# Substitutions in a minibinder against a Ralstonia solanacearum DUF6714 protein

The target was a DUF6714 family protein from Ralstonia solanacearum.

Target sequence: MEASFDMPAIDALSVAKEIRAAFGARCRPSRAIASSELTEDELAALDEIMALDWRETNASRWEKLADVVSWLSPEGFCYYLPGILISTLEEQCPNLIAACSVLFMLDRTPTIEMWDEFFLERWSRFTVGELEVIATWINWISEEGGAALDDVSLTRALLNIDLLMTLSKKDRG

Starting binder sequence: SFRERVREFKRKLKERAREKGRDEEDDDVIIMLSPEGNGLIIRVEEEDLPKAMSFVEKLAEEYPDLRYVQIRREKKR

In silico complex, binder last:
């Protein structure tokens, strides 16, 4: 039997706990740079993030350094992602610019054959458990009206998460 | 390149801030959302809104894949 459509709002602190549990095993990356064309100022910004464990980041740091999201290596992106998500949840800032960058990566054609290498080498690294909590976070963003993305874009993001989970399950079987 | 166009516009905004004696704390911010040039958020003070809008218009002509653009107003007070 379907539960009531008047479900309680998603609890931000509960989702943050789930994210900490899902991402807790990831190792801090030794190499962080996706592109050799960064300027001195851009490298300095990357170094500011790389000086922190993902657990030490917060909304203030991510607003100042949001560009870094697109400059992180695939391993670095996967390591620091929970810092971005938890910052939106615990500090109640669903419009964090870094969060917009994350969602924009997912706002692409939900067809595996159309995915580019930038997307694949980052997003194929997540486990099913990690992808599940990312999906819960996207639903929280949707409830809050965050990231200034429309319903179509958020739906595409969720569809791509579903496809990624399917791929992750096939790799085990 | 898209990245170079964004860098140049950031530089121009910083130069104008200095010329107006605003070269300390609240620099205008331009955030690139993707390395392919598909998304951009620009955070500027109100006086720079027309320049930011003109920049985005020109950028969209050169980069037809640019799909996601925001111009956010920086709160000065």
């Amino acid at each position: 039997m379907e539960a009531s459509f008047d479900m309680p709002a998603i609890d931000a602190l509960s989702v943050a706990k789930e994210i900490r549990a899902a991402f807790g095993a990831r190792c801090r990356p030794s190499r962080a740079i996706a592109s050799s064309e960064l300027t001195e100022d851009e490298l300095a910004a990357l170094d500011e993030i790389m000086a922190l464990d993902w657990r030490e980041t917060n909304a203030s740091r991510w607003e100042k350094l949001a560009d870094v999201v697109s400059w992180l290596s695939p391993e670095g992106f996967c390591y620091y992602l929970p810092g971005i998500l938890i910052s939106t949840l615990e500090e109640q800032c669903p419009n964090l610019i870094a969060a917009c960058s994350v969602l924009f990566m997912l706002d692409r054609t939900p067809t595996i054959e159309m995915w580019d290498e930038f997307f694949l080498e980052r997003w194929s690294r997540f486990t099913v458990g990690e992808l599940e909590v990312i999906a819960t976070w996207i639903n929280w963003i949707s409830e809050e009206g965050g990231a200034a993305l429309d319903d179509v874009s958020l739906t595409r993001a969720l569809l791509n998460i579903d496809l990624l989970m399917t791929l992750s399950k096939k790799d085990r079987g | 390149s898209f990245r170079e166009r964004v860098r140049e516009f950031k530089r121009k905004l910083k130069e104008r801030a200095r010329e107006k004696g605003r070269d300390e704390e609240d620099d205008d911010v331009i955030i690139m959302l993707s390395p392919e040039g598909n998304g951009l958020i620009i955070r500027v003070e109100e006086e720079d809104l027309p320049k930011a809008m003109s920049f985005v218009e020109k950028l969209a002509e050169e980069y037809p894949d640019l799909r996601y653009v925001q111009i956010r107003r920086e709160k000065k007070r």

Every structure and outcome here was predicted by computation, and none was measured in an assay.

## Arginine 7 to asparagine

The first design changed arginine 7 to asparagine, in the binder's first helix. Arg7 had touched three target residues, hydrogen bonding to the Glu37 backbone, resting against Thr39 and forming a salt bridge with Glu42.

The prediction marked this as probably a far worse binder. No reliable pose emerged. Asparagine was presumably too short to bridge these residues, and lacked the charge to pair with glutamate.

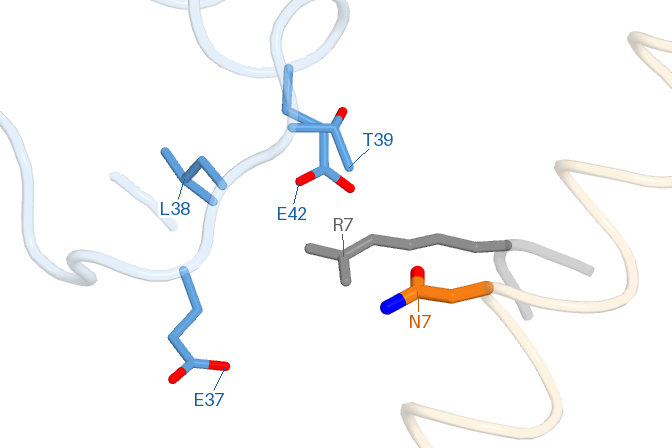
Arginine 7 to asparagine, with the old side chain gray, the new one orange, and target Glu37, Thr39 and Glu42 blue. Here and below, any dashes link polar atoms that lie close in one sampled model; the text follows the consensus of the predictions, so the two can differ.

## Isoleucine 31 to arginine

Next came isoleucine 31 to arginine, on the first strand, where Ile31 had only grazed target Asp67.

Predicted affinity diminished versus the incumbent, still the starting binder. Arg31 formed a salt bridge with Asp67, but the binder shifted and lost packing against target Phe104 and Ile97. The charge pair apparently did not repay that disruption.

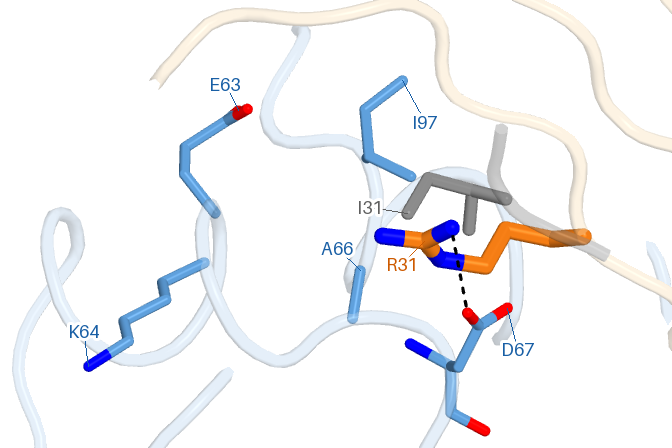
Isoleucine 31 to arginine, beside target Glu63, Asp67 and Ile97.

## Lysine 12 to leucine, isoleucine 31 to valine

This design paired lysine 12 to leucine with isoleucine 31 to valine. Lys12, in the first helix, had no lasting target contact, and Ile31 brushed target Asp67.

The computed change in binding was an increase, and both substitutions were carried forward. Leu12 stayed out of contact, Val31 nestled against target Ala66, Asp67 and Ile97, and binder Leu33 reached target Phe104. The smaller valine may have fitted better, although neither substitution was tried alone.

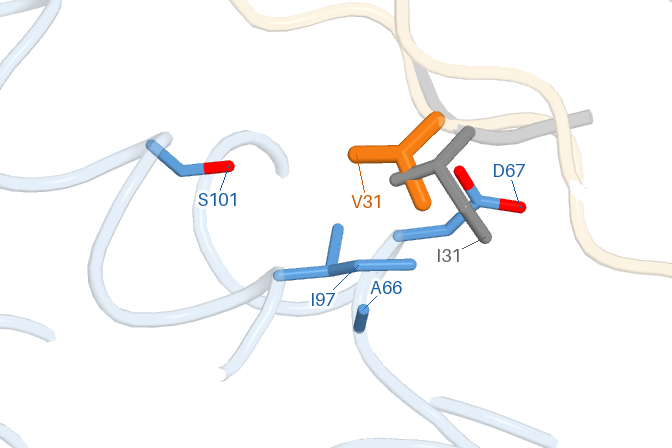
Isoleucine 31 to valine, beside target Ala66, Asp67 and Ile97.

## Valine 31 to tryptophan

Valine 31 to tryptophan replaced the side chain now lying against target Ala66, Asp67 and Ile97.

This was modelled as probably a worse binder. Trp31 kept those partners and added a hydrogen bond to the target's Glu63 backbone, so the contacts did not explain the decline. Taken with arginine, it suggested that large side chains suited this position poorly.

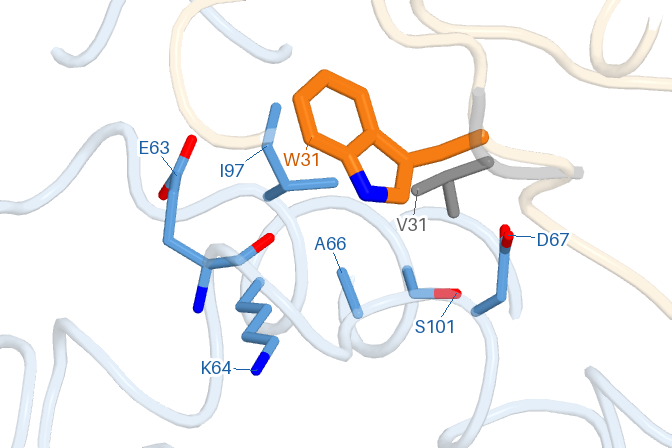
Valine 31 to tryptophan, beside target Glu63, Ala66, Asp67 and Ile97.

## Glutamine 70 to isoleucine

On the third strand, glutamine 70 to isoleucine altered a residue with no stable target contact.

Expected affinity fell below the incumbent's. Ile70 found no partner either, but the pose moved: binder Arg7 lost target Glu37 and Thr39, and binder Lys10 lost its salt bridge to target Asp67. Those losses may have outweighed new packing by the first strand.

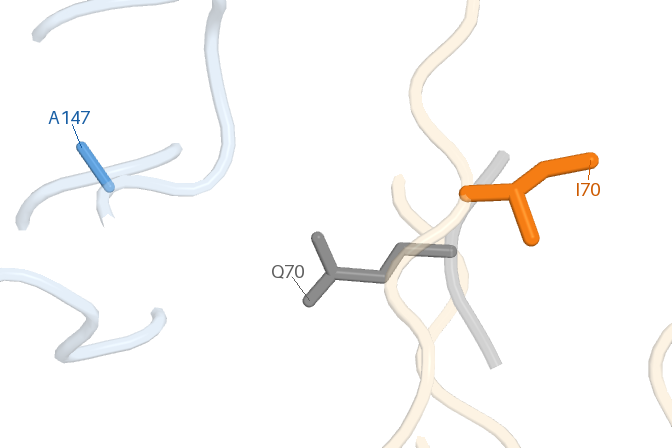
Glutamine 70 to isoleucine, with target Ala147.

## Arginine 7 to tryptophan, isoleucine 30 to valine

Arginine 7 to tryptophan came with isoleucine 30 to valine. Arg7 had held target Glu37, Thr39 and Glu42, while Ile30, on the first strand, skimmed target Asp67.

The predicted change in binding was a large decrease, with no dependable pose. Losing arginine's charge was again a plausible cause, though the valine could have contributed.

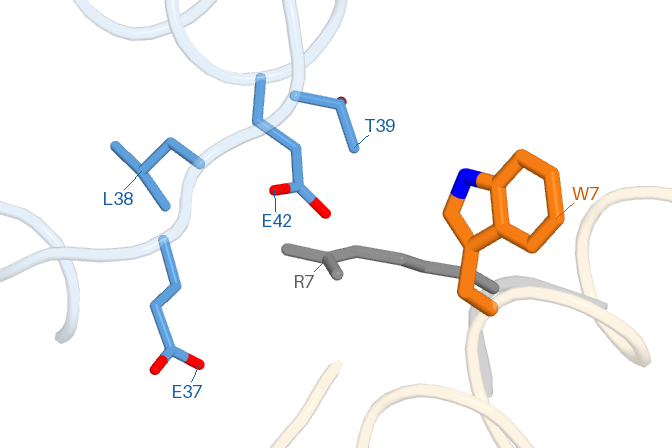
Arginine 7 to tryptophan, overlaid on the earlier pose beside target Glu37, Thr39 and Glu42.

## Arginine 72 to tyrosine

Arginine 72 to tyrosine changed a third-strand residue that had hydrogen bonded to the target's Asn95 backbone and leaned on its Ile97.

The prediction read as probably a neutral change, and the incumbent stayed. Tyr72 made no persistent contact, but binder Ile41 gained target Ser101 and Phe104. Such gains may have balanced the losses.

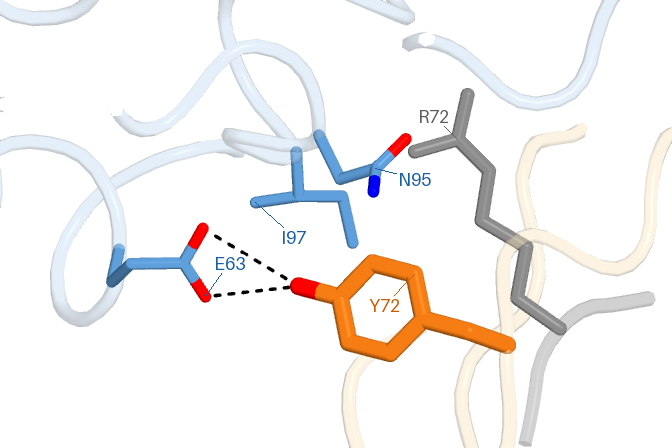
Arginine 72 to tyrosine, with the old binder overlaid on the new pose near target Asn95 and Ile97.

## Arginine 72 to glutamate

Arginine 72 to glutamate reversed the charge of that same neighbour of target Asn95 and Ile97.

Modelled affinity was roughly retained, and the substitution was not kept. Glu72 had no steady partner, and in a shifted pose binder Arg43 picked up target Ile97. Arg72's contacts seemed replaceable.

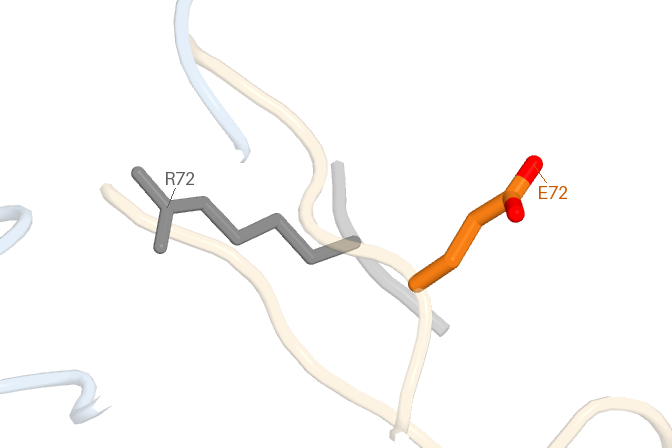
Arginine 72 to glutamate, with the old binder overlaid on the new pose and no target residue near enough to draw.

## Leucine 33 to isoleucine, tyrosine 68 to aspartate

Leucine 33 to isoleucine was combined with tyrosine 68 to aspartate. From the first and third strands, both old residues had pressed on target Phe104, with Leu33 also meeting target Ser101 and Tyr68 target Leu149.

Computed binding showed a large decrease, and the binder could not be placed with confidence. Trading an aromatic ring for a carboxylate beside hydrophobic residues was probably costly, but the two effects were not separated.

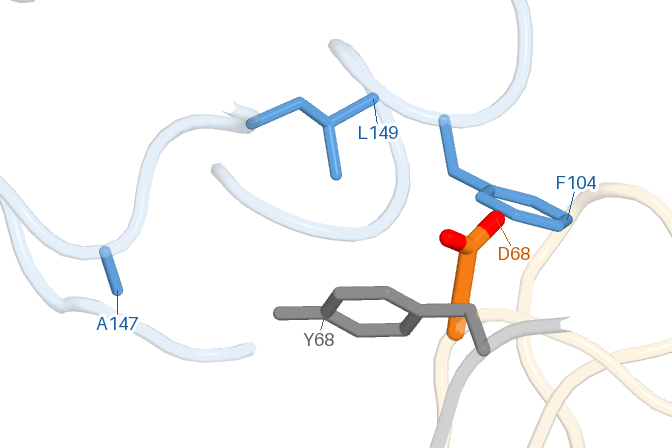
Tyrosine 68 to aspartate, overlaid on the earlier pose beside target Phe104 and Leu149.

## Arginine 67 to histidine, arginine 72 to tyrosine

Arginine 67 to histidine accompanied arginine 72 to tyrosine. From a loop, Arg67 had lain against target Phe104 and held target Asp107 by a salt bridge and a hydrogen bond to its backbone. Arg72 had touched target Asn95 and Ile97.

This was predicted to be probably a much worse binder. The pose moved, His67 lost contact, and Tyr72 settled against target Ile97 and Ala148. Since the tyrosine alone had been neutral, the shorter, mostly uncharged histidine was the likelier cause.

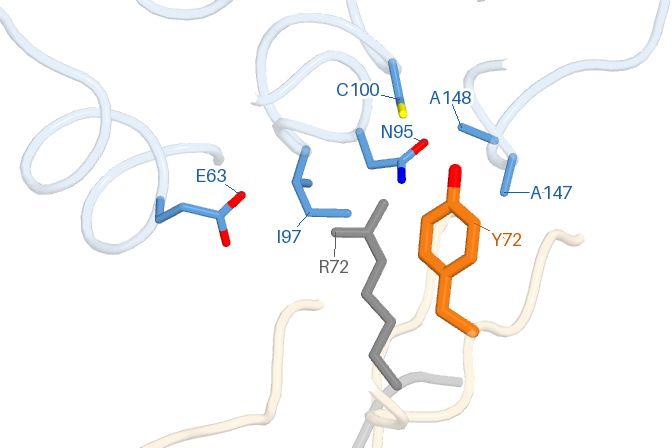
Arginine 72 to tyrosine, beside target Asn95, Ile97 and Ala148.

## Leucine 33 to isoleucine, tyrosine 68 to isoleucine

Leucine 33 to isoleucine returned with tyrosine 68 to isoleucine, again replacing two partners of target Phe104.

Predicted affinity diminished sharply versus the incumbent. In a displaced pose, Ile33 made only a backbone hydrogen bond to target Ser70, and Ile68 had no stable contact. Hydrophobicity alone seemed insufficient, with shape likely mattering at one or both positions.

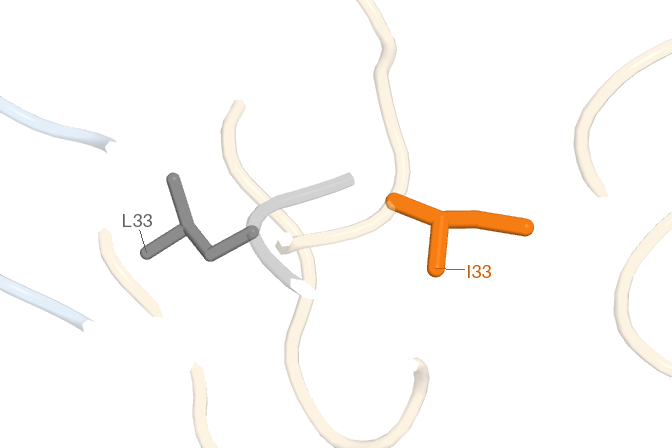
Leucine 33 to isoleucine, with the old binder overlaid on the new pose and no target residue near enough to draw.

## Proline 35 to glycine

Proline 35 to glycine changed a loop residue that had rested on target Phe118.

The predicted change in binding was a large increase, making this design the incumbent. Gly35 only brushed target Arg108, Asp116 and Phe118. Elsewhere, binder Arg3 gained a salt bridge to target Glu42, and binder Ile30 replaced Val31 against target Ala66, Asp67 and Ile97. Removing proline's rigid ring probably let the preceding strand reseat itself.

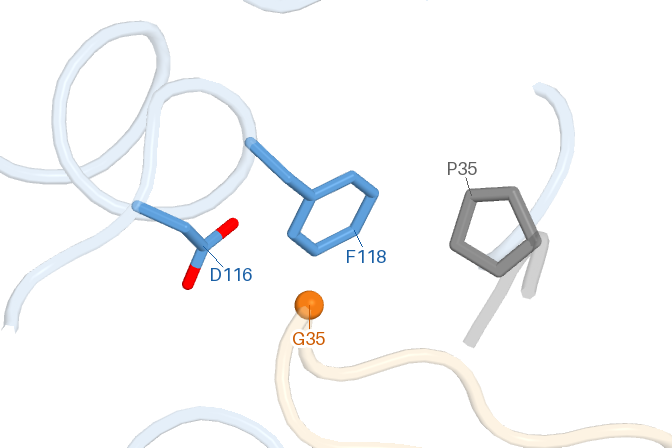
Proline 35 to glycine, with the old binder overlaid on the new pose near target Asp116 and Phe118.

## Methionine 32 to leucine, serine 34 to glutamate

Methionine 32 to leucine came with serine 34 to glutamate. Met32 had lain across target Cys100, Ser101 and Phe104. Ser34 also touched Phe104, and its backbone hydrogen bonded to target Arg108.

The result was modelled as probably a far worse binder. Leu32 merely grazed target Ser70, and Glu34 sat against target Phe118. The Phe104 surface may have needed flexible methionine, small serine or both.

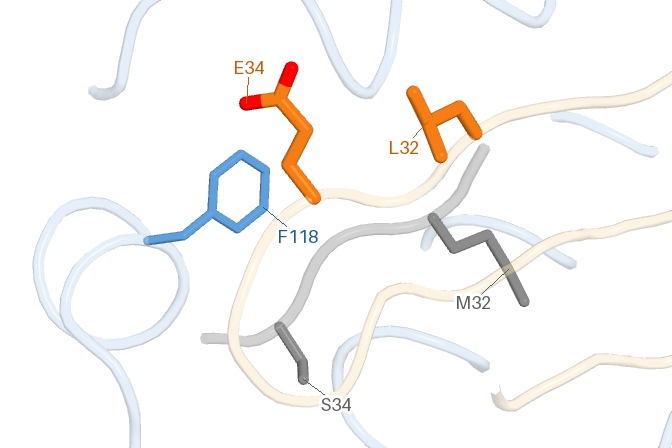
Serine 34 to glutamate and methionine 32 to leucine, with the old binder overlaid on the new pose near target Phe118.

## Isoleucine 30 to valine, valine 69 to alanine

Isoleucine 30 to valine was paired with valine 69 to alanine. Ile30 had covered target Ala66, Asp67 and Ile97, while Val69, on the third strand, had no regular target partner.

Expected affinity dropped far below the incumbent's. Val30 kept those contacts and Ala69 reached target Phe104, but binder Met32 lost target Cys100 and binder Arg3 lost target Glu42. Alanine, a poorer strand former, may have loosened the binder's sheet.

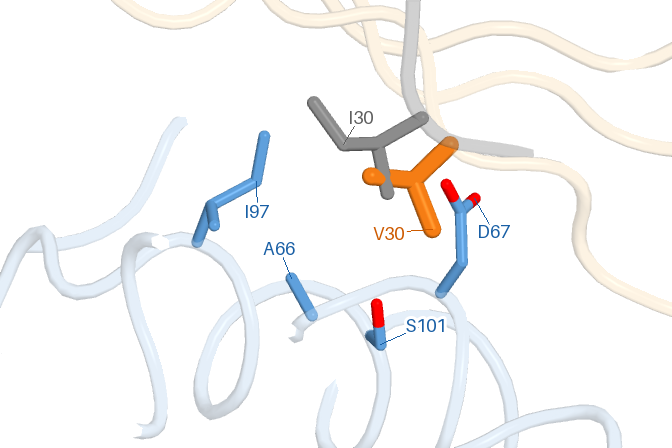
Isoleucine 30 to valine, beside target Ala66, Asp67 and Ile97.

## Isoleucine 30 to valine

Isoleucine 30 to valine then appeared alone, trimming the side chain that met target Ala66, Asp67 and Ile97.

The computed change in binding was a decrease. Val30 scarcely reached Asp67, and binder Val31 returned to Ala66 and Asp67, losing its backbone hydrogen bond to the latter. Isoleucine's extra carbon may have helped seat the strand. This milder decline suggested that Ala69 had added to the previous one.

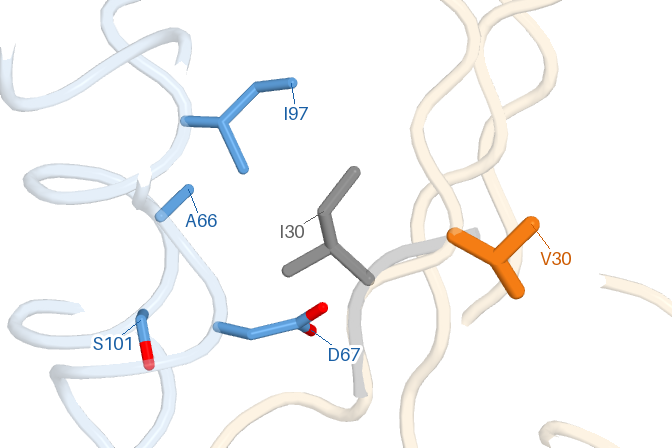
Isoleucine 30 to valine, with target Ala66, Asp67, Ile97 and Ser101.

## Tyrosine 68 to tryptophan, arginine 72 to methionine

Tyrosine 68 to tryptophan joined arginine 72 to methionine. Tyr68 had touched target Phe104 and hydrogen bonded to the target's Ala148 backbone, while Arg72 met target Asn95 and Ile97.

The prediction indicated probably a much worse binder. Trp68 hardly reached Phe104, and Met72 made no lasting contact. Given the earlier tolerance at position 72, the bulkier ring and missing hydroxyl at 68 were the likelier explanation, though not an isolated one.

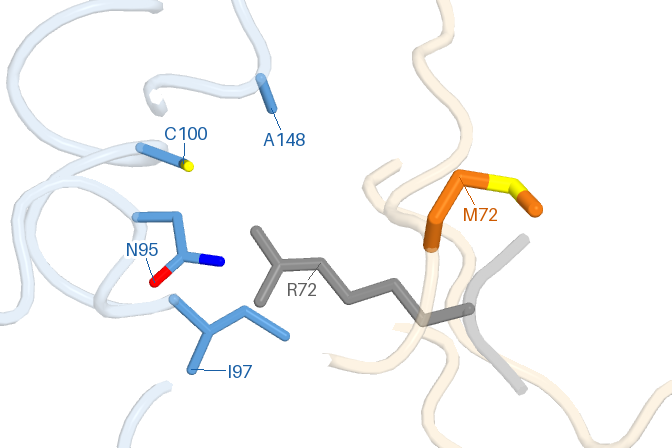
Arginine 72 to methionine, beside target Asn95, Ile97 and Ala148.

## Isoleucine 30 to valine, asparagine 38 to histidine

Isoleucine 30 to valine came with asparagine 38 to histidine. Ile30 had sat against target Ala66, Asp67 and Ile97, and Asn38, on the second strand, had skimmed target Phe104.

Predicted affinity was about retained, and the incumbent stood. Both new residues kept the old contacts, while binder Arg43 and Arg72 lost target Ile97. Histidine may have offset the valine's cost, but its contacts did not show how.

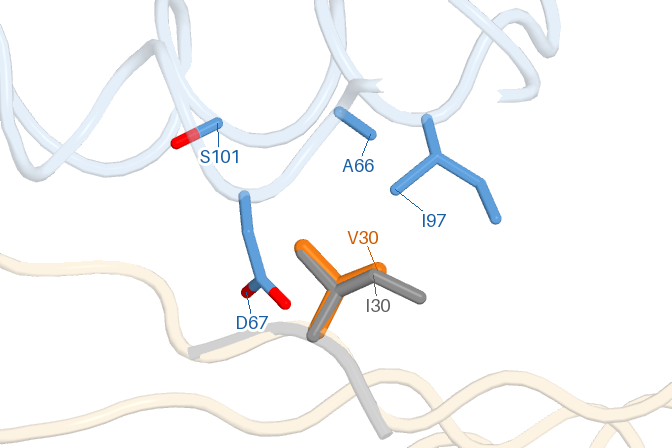
Isoleucine 30 to valine, near target Ala66, Asp67 and Ile97.

## Lysine 12 to leucine, isoleucine 31 to valine and proline 35 to glycine together

The best design carried these three substitutions and was predicted to bind far better than the start.

Final binder sequence: SFRERVREFKRLLKERAREKGRDEEDDDVIVMLSGEGNGLIIRVEEEDLPKAMSFVEKLAEEYPDLRYVQIRREKKR

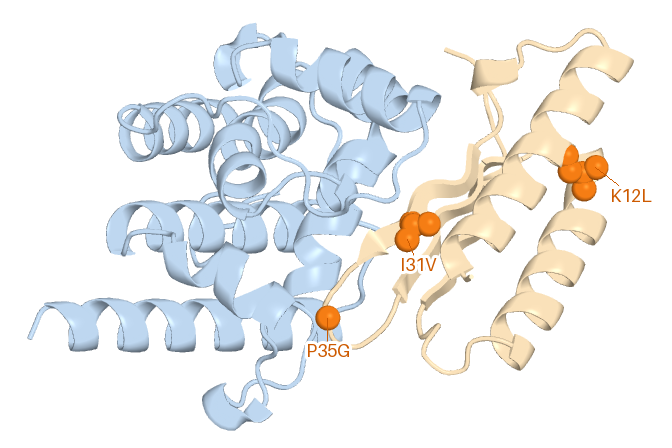
The whole final complex, with the target pale blue, the binder pale orange and the substituted side chains as orange spheres.

So what did this target want? The predictions favored positive side chains facing its acidic ones: binder Arg3 and Arg7 at target Glu42, binder Lys10 at target Asp67, and binder Arg43 at target Glu63. Binder Glu36 supplied the opposite pairing with target Arg108.

At the centre, they favored fitted hydrophobic packing, with binder Ile30, Met32 and Ile41 covering target Ala66, Ile97, Cys100 and Phe104, and binder Leu33 meeting target Phe118. Compact binder Val31 offered backbone hydrogen bonds to target Asp67 and Ser70, apparently helped by flexible glycine at binder position 35. Binder Ser34, Arg67 and Tyr68 each combined contact on target Phe104 with a nearby hydrogen bond.

The predictions tolerated changes at binder position 72. They disfavored large residues at 31, isoleucine at 70, valine alone at 30, and every design that replaced Arg7, Met32, Ser34, Arg67, Tyr68 or Val69, although most of those changed two residues at once.